Interviewer: The target is a death-on-curing family protein from the Terrabacteria group.

Target sequence: MEFPTLSDVLSIHRLIVAETGGQSGLRDQGLLESALKAAENRHYYEEADVIACAATYAYHLCMAHAFIDGNKRVAAAVSETFLLINGWQLRMENVALVDMFLKIADGALLRDAIEEAFRHHAVAIGG

Starting nanobody, numbered sequentially: QVQLVESGGGLVQAGGSLRLSCAASRRGYIVVYIAWFRQAPGKEREFVAKIGFFFGGITYGDSVKGRFTISRDKGKNTVYLQMDSLKPEDTAVYYCAAGFLELGLTERDEDLYWGQGTQVTVSS

This is the structural model for those sequences.
Amino acid sequence: MEFPTLSDVLSIHRLIVAETGGQSGLRDQGLLESALKAAENRHYYEEADVIACAATYAYHLCMAHAFIDGNKRVAAAVSETFLLINGWQLRMENVALVDMFLKIADGALLRDAIEEAFRHHAVAIGG
Amino acid sequence: QVQLVESGGGLVQAGGSLRLSCAASRRGYIVVYIAWFRQAPGKEREFVAKIGFFFGGITYGDSVKGRFTISRDKGKNTVYLQMDSLKPEDTAVYYCAAGFLELGLTERDEDLYWGQGTQVTVSS
């Protein structure tokens, strides 16, 4: 299972801000590092699969508020990229995906519910 | 509009080499992953190699390990598949698949796109 580093996530954030606008900047590196470790630790200690780890990234990156702007977009981008790299395609309409991340940010959607949604919509690449 | 262009296929004798290329772009999206698959007549599509653009590194299918090398140009969305020590069983149509990520979250029907394929024929 392939995991993003801090540097990888910072690179994705820079591309998001360059493409869509918003203020660049990392408000709290410690919060970002903690969010990244949450998913990796679930795999290592709880034997979490790719889908569970993707949901953990989505939740913790979105809730961490580690960046000045683009936190929801980073959470979506990192979780989707993680799924693709690890053999899963997320077949989810963009309106539904945006609504999901809005609910995560509001505290209305928790990690287990995100995981259920990802399991419902994820398809193995090639099948 | 998605652009995904494969090139470099052809006819080669067993033991020879070919180099495939895949150039991928999509307005409003970035490429996060490129993979090669192949399909011989009457067979299922087979994974050949993949490369992640941000993380995920390089992975090869077991049948091509040690003979094929995937690489990319730094800062570009072009990926190469160097195929060495080719065998007749490598004869197939080779497809590039590109994983795209929409940065704006505005429209997304599909995040994986397939090229039209390039024929590789390895003669005995």
């Amino acid at each position: 299972m392939e995991f993003p580093t801090l540097s990888d996530v910072l690179s994705i954030h820079r591309l998001i801000v360059a493409e869509t606008g918003g203020q660049s900047g990392l408000r709290d590196q410690g919060l970002l590092e903690s969010a990244l470790k949450a998913a990796e630790n679930r795999h290592y200690y709880e034997e979490a699969d790719v889908i569970a780890c993707a949901a953990t990234y989505a939740y913790h990156l979105c809730m961490a508020h580690a960046f000045i702007d683009g936190n929801k977009r980073v959470a979506a981008a990192v979780s989707e990229t993680f799924l693709l790299i690890n053999g899963w395609q997320l077949r989810m309409e963009n309106v539904a995906l945006v609504d999901m991340f809005l609910k995560i940010a509001d505290g209305a959607l928790l990690r287990d519910a995100i995981e259920e949604a990802f399991r419902h919509h994820a398809v193995a690449i090639g099948g | 509009q998605v652009q995904l262009v494969e090139s470099g296929g052809g006819l080669v004798q067993a033991g020879g080499s070919l180099r495939l290329s895949c150039a991928a772009s999509r307005r409003g999206y970035i490429v996060v992953y490129i993979a090669w698959f192949r399909q011989a007549p009457g067979k299922e599509r087979e994974f050949v190699a993949k490369i992640g653009f941000f993380f995920g590194g390089i992975t090869y299918g077991d049948s091509v390990k040690g003979r094929f090398t995937i690489s990319r140009d730094k800062g570009k969305n072009t990926v190469y598949l160097q195929m060495d020590s080719l065998k007749p069983e490598d004869t197939a149509v080779y497809y590039c698949a590109a994983g795209f990520l929409e940065l704006g979250l505005t429209e997304r029907d599909e995040d994986l796109y397939w090229g039209q394929g390039t024929q590789v024929t390895v003669s005995s």

Designer: Every structure and binding effect here is a prediction, not a measurement.

Interviewer: True or false: L103N, in the nanobody's CDR3, is predicted to favor binding.

Designer: False; it strongly disfavors predicted binding. Leu103 rests against target Leu15, Ile16 and Glu19, while the asparagine variant has no reliable pose. A polar amide probably suits that largely greasy surface poorly.

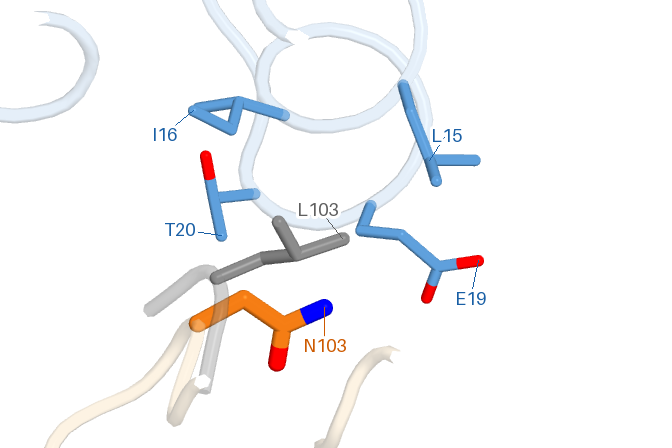
L103N beside target Leu15, Ile16, Glu19 and Thr20, with the old side chain gray, the new orange and the target blue. In every panel, a dashed line is a polar contact in that particular model; the text goes by what most predictions agree on, which may be fewer bonds.

Interviewer: Which way does predicted binding move with E107I, in CDR3?

Designer: Downward. Glu107 only grazes target Asn94, and the isoleucine variant's placement is uncertain. The contacts don't explain the loss.

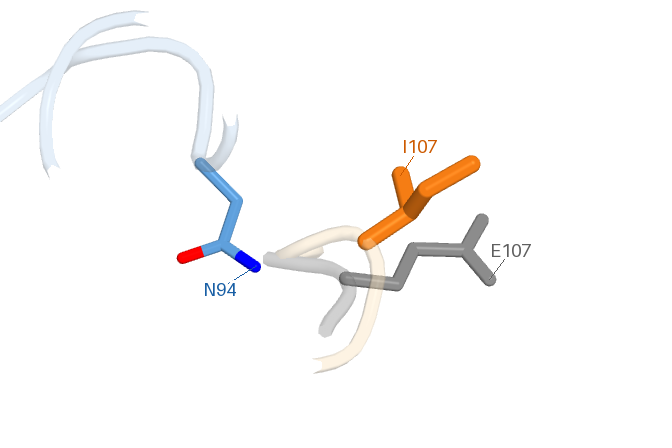
E107I near target Asn94.

Interviewer: With L103Y, would the modeled binder hold on more firmly?

Designer: No, less firmly, though the drop is smaller than with asparagine. No dependable pose emerges. Tyrosine keeps some hydrophobic character but may be too bulky for leucine's place by target Leu15 and Ile16.

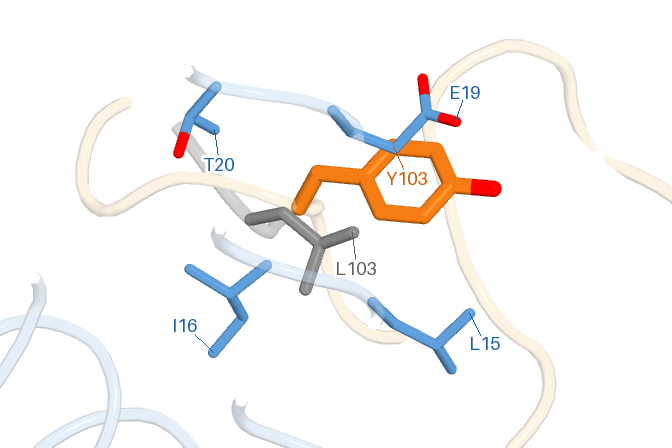
L103Y beside target Leu15, Ile16, Glu19 and Thr20.

Interviewer: Is G56R/T106Y predicted to be beneficial, detrimental or neutral?

Designer: Strongly detrimental. Gly56 in CDR2 brushes target Glu2 and Ile85, and Thr106 in CDR3 makes a backbone hydrogen bond to target Asn94. The variant cannot be placed confidently. Either larger side chain could be responsible.

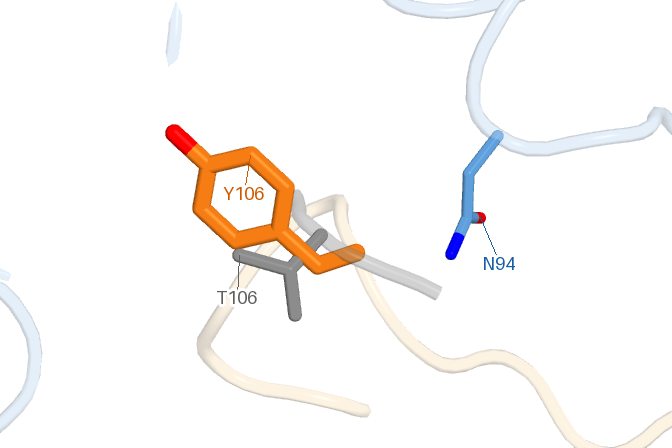
T106Y near target Asn94.

Interviewer: Which is predicted to bind more tightly, the CDR3 variant F100S or the baseline?

Designer: The baseline. Phe100 hardly reaches target Leu84, yet serine leaves the pose uncertain. Perhaps the ring supports the loop itself; target contacts offer little explanation.

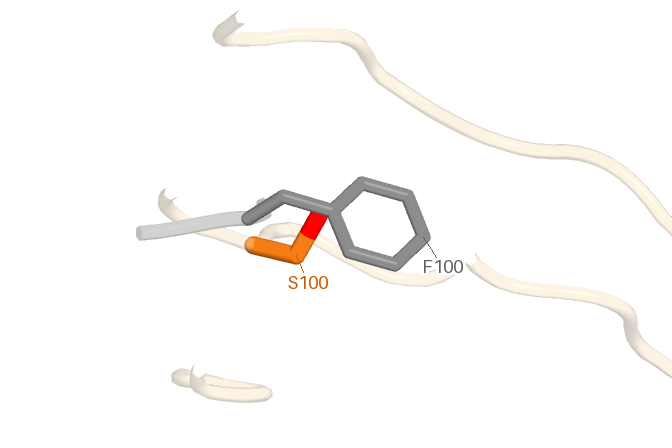
F100S, with no target residue close enough to draw.

Interviewer: True or false: F55L, in CDR2, favors predicted binding.

Designer: False; it fares far worse. Phe55 nestles among target Glu2, Phe3, Pro4, Asp8, Thr81, Phe82 and Ile85. Leucine yields no trustworthy pose, suggesting this site needs the broad aromatic ring as well as hydrophobicity.

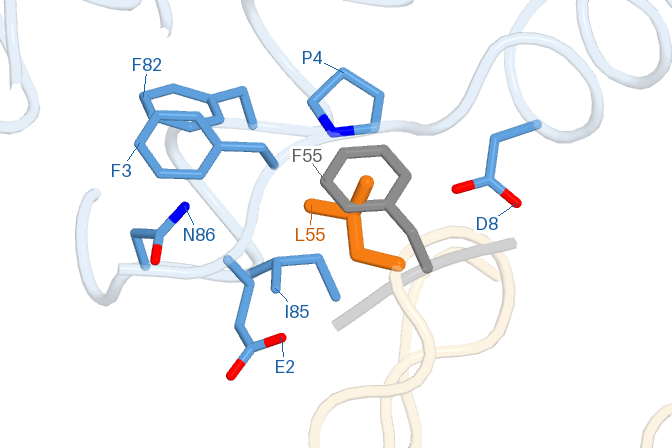
F55L among target Glu2, Phe3, Pro4, Asp8, Phe82, Ile85 and Asn86.

Interviewer: Where does L101P, in CDR3, take predicted binding?

Designer: Upward, and it enters the baseline. Proline lies against target Ala77 and Glu80, as leucine does. Binder Glu102 gains a backbone hydrogen bond to target Glu80 and contact with Leu97, while binder Asp111 bonds to target Leu90's backbone. Binder Lys50 loses its bond to target Ile85, and binder Leu103 leaves target Glu19. Proline may stiffen the loop in a useful shape.

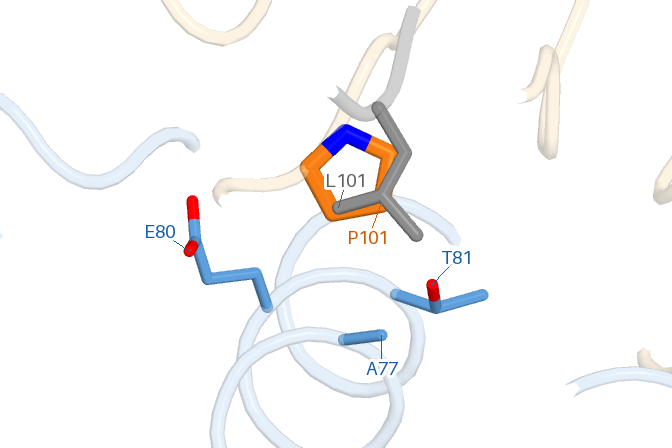
L101P beside target Ala77, Glu80 and Thr81.

Interviewer: Would G28R/L112I give a firmer predicted hold?

Designer: No, a much weaker one. In CDR1, Gly28 skims target Glu19 and Thr20, and arginine skims only Glu19. In CDR3, Ile112 keeps leucine's contacts with target Leu84, Gln89 and Ile125. These small changes neither explain the drop nor single out an edit.

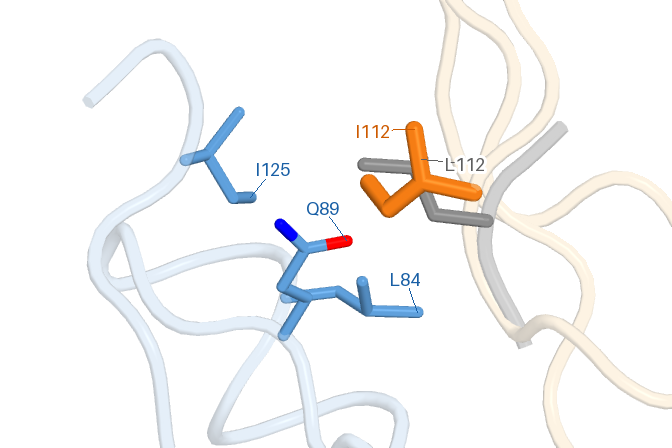
L112I beside target Leu84, Gln89 and Ile125.

Interviewer: Choose a predicted label for T106V: beneficial, detrimental or neutral.

Designer: Neutral, so the baseline stays. Valine keeps threonine's hydrogen bond to target Asn94. That bond uses the binder's backbone, which probably makes the hydroxyl dispensable.

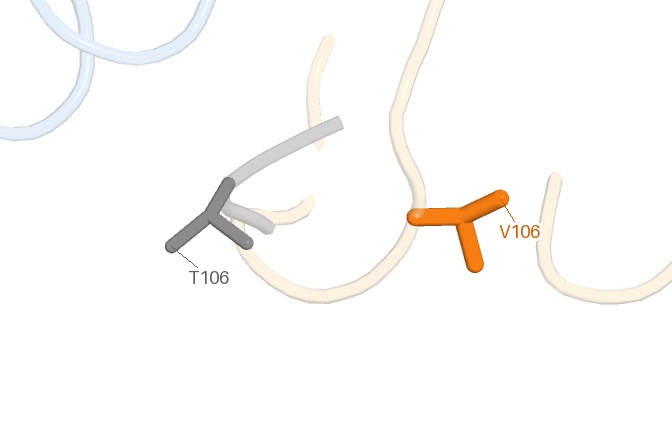
T106V, with the old binder laid onto the new pose and no target residue close enough to draw.

Interviewer: Between E102R/T106R and the baseline, which binds more tightly in the prediction?

Designer: The variant, so both CDR3 edits carry forward. Arg102 keeps glutamate's backbone bond to target Glu80 and contact with Leu97, adding a salt bridge to Glu80 and hydrogen bonds to the backbones of target Leu90 and Met92. Binder Arg108 gives up its own Glu80 bridge, Lys50 regains its bond to target Ile85, and Arg106 retains the backbone bond to target Asn94. Replacing a negative charge with a positive one beside Glu80 plausibly helps, but this round cannot separate the edits.

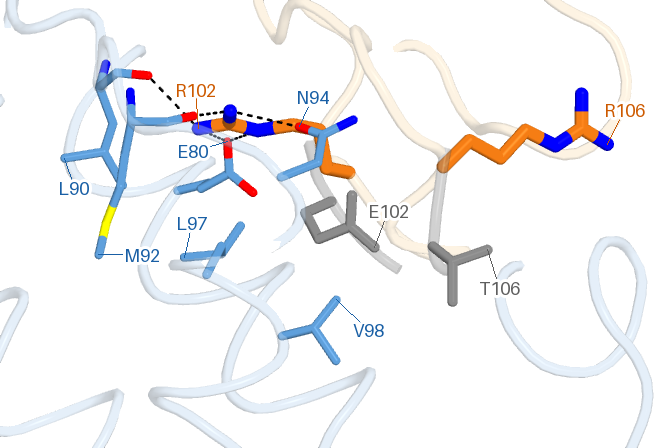
E102R/T106R near target Glu80, Leu90, Met92, Asn94, Leu97 and Val98.

Interviewer: True or false: I30K/K50W improves predicted binding.

Designer: False; it falls sharply, with no convincing pose. Ile30 in CDR1 leans on target Leu15, and Lys50 in CDR2 bonds to target Ile85's backbone. Charge against a greasy residue could hurt, as could a bulky ring replacing lysine.

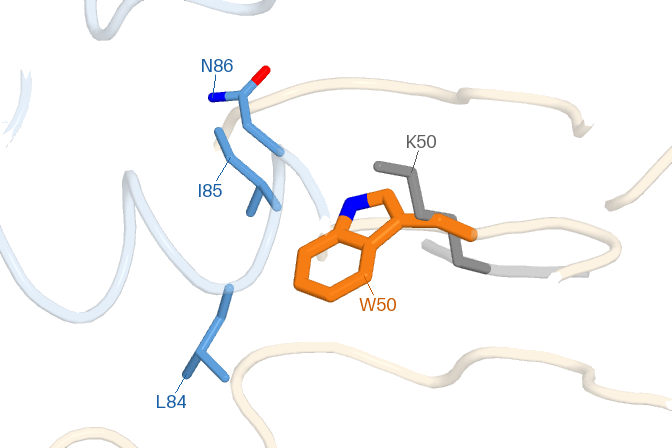
K50W near target Leu84, Ile85 and Asn86.

Interviewer: Which direction does predicted binding go with L112G?

Designer: Steeply downward. Leu112 covers target Leu84, Gln89 and Ile125, whereas glycine just grazes Gln89. The binder's framework residues Phe37 and Trp114 also lose target Ile125 and Gly126, respectively. Despite gains elsewhere, removing leucine seems to loosen this hydrophobic cluster.

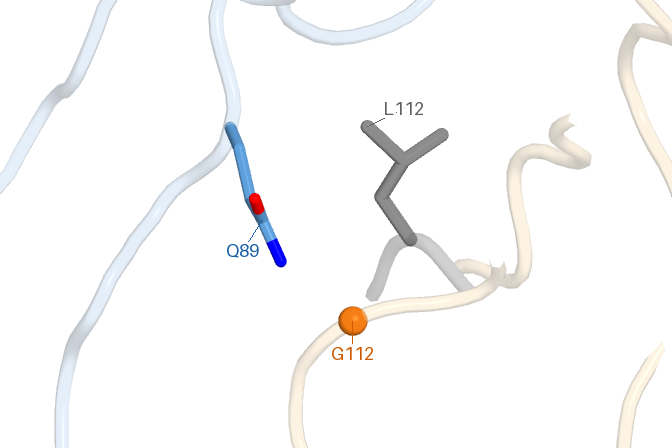
L112G near target Gln89, with the old binder laid onto the new pose.

Interviewer: With G104L in CDR3, would the modeled grip be firmer?

Designer: Yes, firmer, and it joins the baseline. Gly104 has no steady target contact, but leucine reaches target Lys72, Arg73, Ala76, Val98 and Phe101. Binder Arg108 also gains a backbone bond to target Asn94. Leucine likely fills a pocket lined by nonpolar residues and the hydrocarbon stems of lysine and arginine.

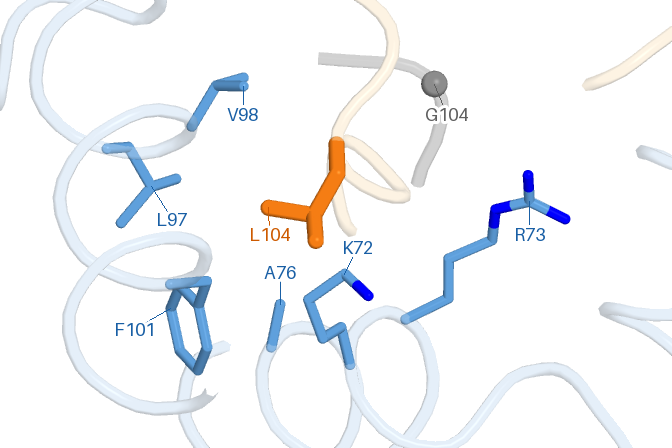
G104L among target Lys72, Arg73, Ala76, Leu97, Val98 and Phe101.

Interviewer: Does the prediction make P101G beneficial, detrimental or neutral?

Designer: Highly detrimental. Proline sits against target Ala77 and Glu80, while glycine only brushes Glu80 and Leu84. The pose shifts, and binder Tyr33 and Phe37 lose target Ile125. Glycine probably sacrifices both packing and loop rigidity.

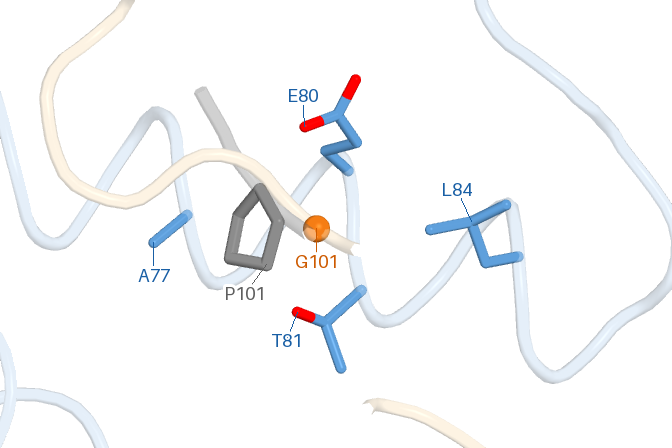
P101G near target Ala77, Glu80, Thr81 and Leu84.

Interviewer: Compare R102V with the baseline: which has tighter predicted binding?

Designer: The baseline. Valine keeps the backbone bond to target Glu80 and contact with Leu97, but loses the salt bridge and the bonds to target Leu90 and Met92. This single edit supports a role for arginine's long, charged side chain.

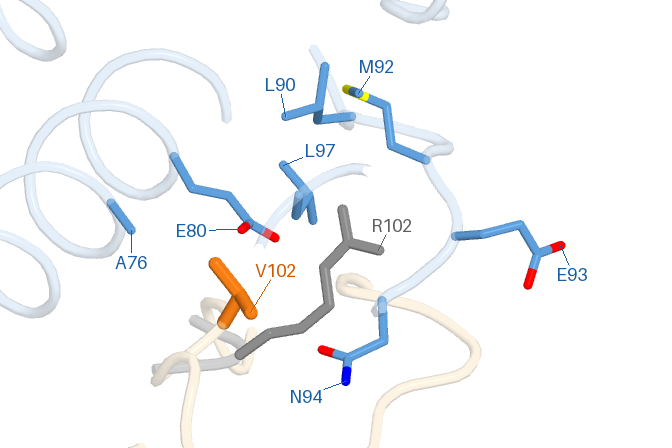
R102V near target Ala76, Glu80, Leu90, Met92, Glu93, Asn94 and Leu97.

Interviewer: True or false: R102K/L104V favors predicted binding.

Designer: False; it is far worse. Lys102 still bonds to the backbones of target Leu90 and Met92 but lacks the Glu80 salt bridge. Val104 is out of leucine's pocket, just grazing target Thr20. Binder Arg106 and Arg108 lose their backbone bonds to target Asn94. Both edits could contribute.

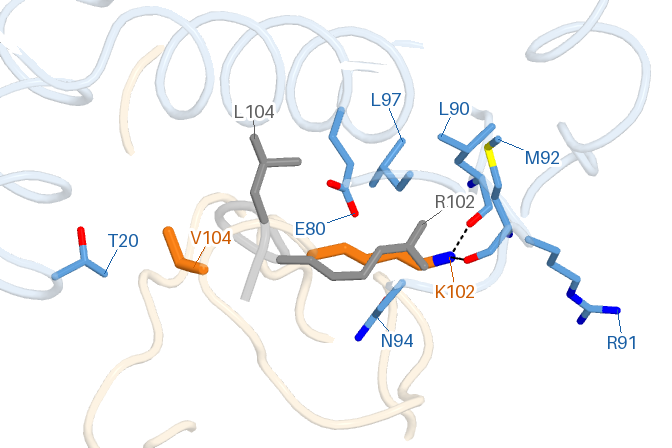
R102K/L104V near target Thr20, Glu80, Leu90, Arg91, Met92, Asn94 and Leu97.

Interviewer: Which way does P101Q move predicted binding?

Designer: Far downward, without a reliable pose to replace proline's fit against target Ala77 and Glu80. Since leucine is tolerated and glycine fares poorly, this position seems to prefer nonpolar bulk, with proline's rigidity an added advantage.

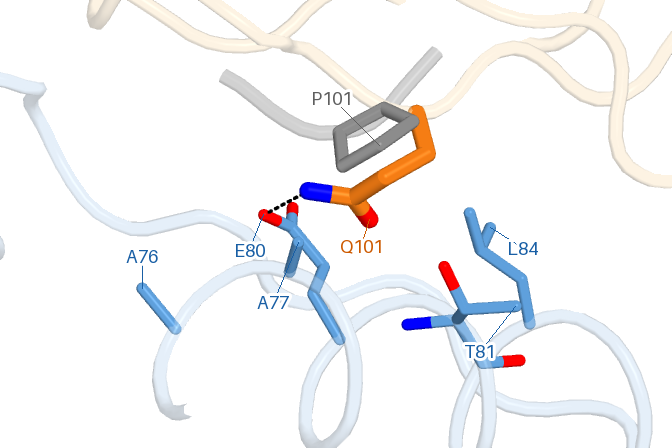
P101Q near target Ala76, Ala77, Glu80, Thr81 and Leu84.

Interviewer: Which design comes out best overall?

Designer: The one carrying L101P/E102R/G104L/T106R, with a confidently modeled interface and far better predicted binding than the start.

Final sequence: QVQLVESGGGLVQAGGSLRLSCAASRRGYIVVYIAWFRQAPGKEREFVAKIGFFFGGITYGDSVKGRFTISRDKGKNTVYLQMDSLKPEDTAVYYCAAGFPRLLLRERDEDLYWGQGTQVTVSS

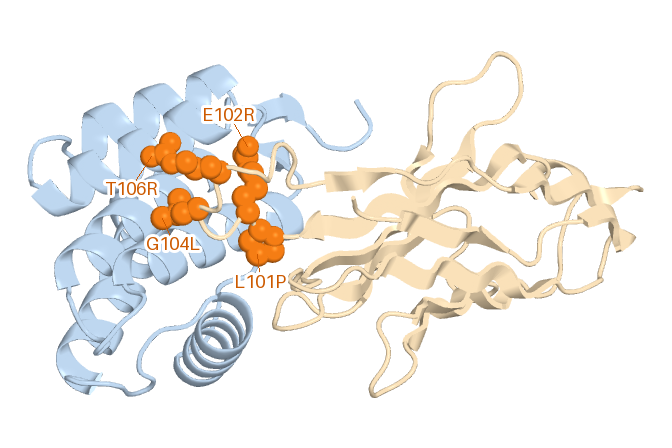
The final complex, with the target pale blue, the binder pale orange and the changed side chains as orange spheres.

Interviewer: What does this target want from a binder?

Designer: The predictions favor hydrophobic coverage of its helices. On the binder, that means aromatic Phe55 by target Phe3, Phe82 and Ile85, Leu103 by target Ile16, Leu104 in the pocket around target Ala76, Val98 and Phe101, and Leu112 over target Leu84 and Ile125. Binder Ile30 and Phe54 cover target Leu15, though neither is varied alone.

They also favor proline at binder position 101 and arginine at 102, where it pairs with target Glu80 and reaches the backbones of Leu90 and Met92. Binder residues 105, 106 and 108 hold target Asn94 through backbone bonds, and position 106 accepts several side chains.

They disfavor asparagine or tyrosine at binder position 103, glycine or glutamine at 101, and trimming Phe55, Arg102 or Leu112. Even Phe100 and Glu107, which scarcely meet the target, fare better than the replacements tried.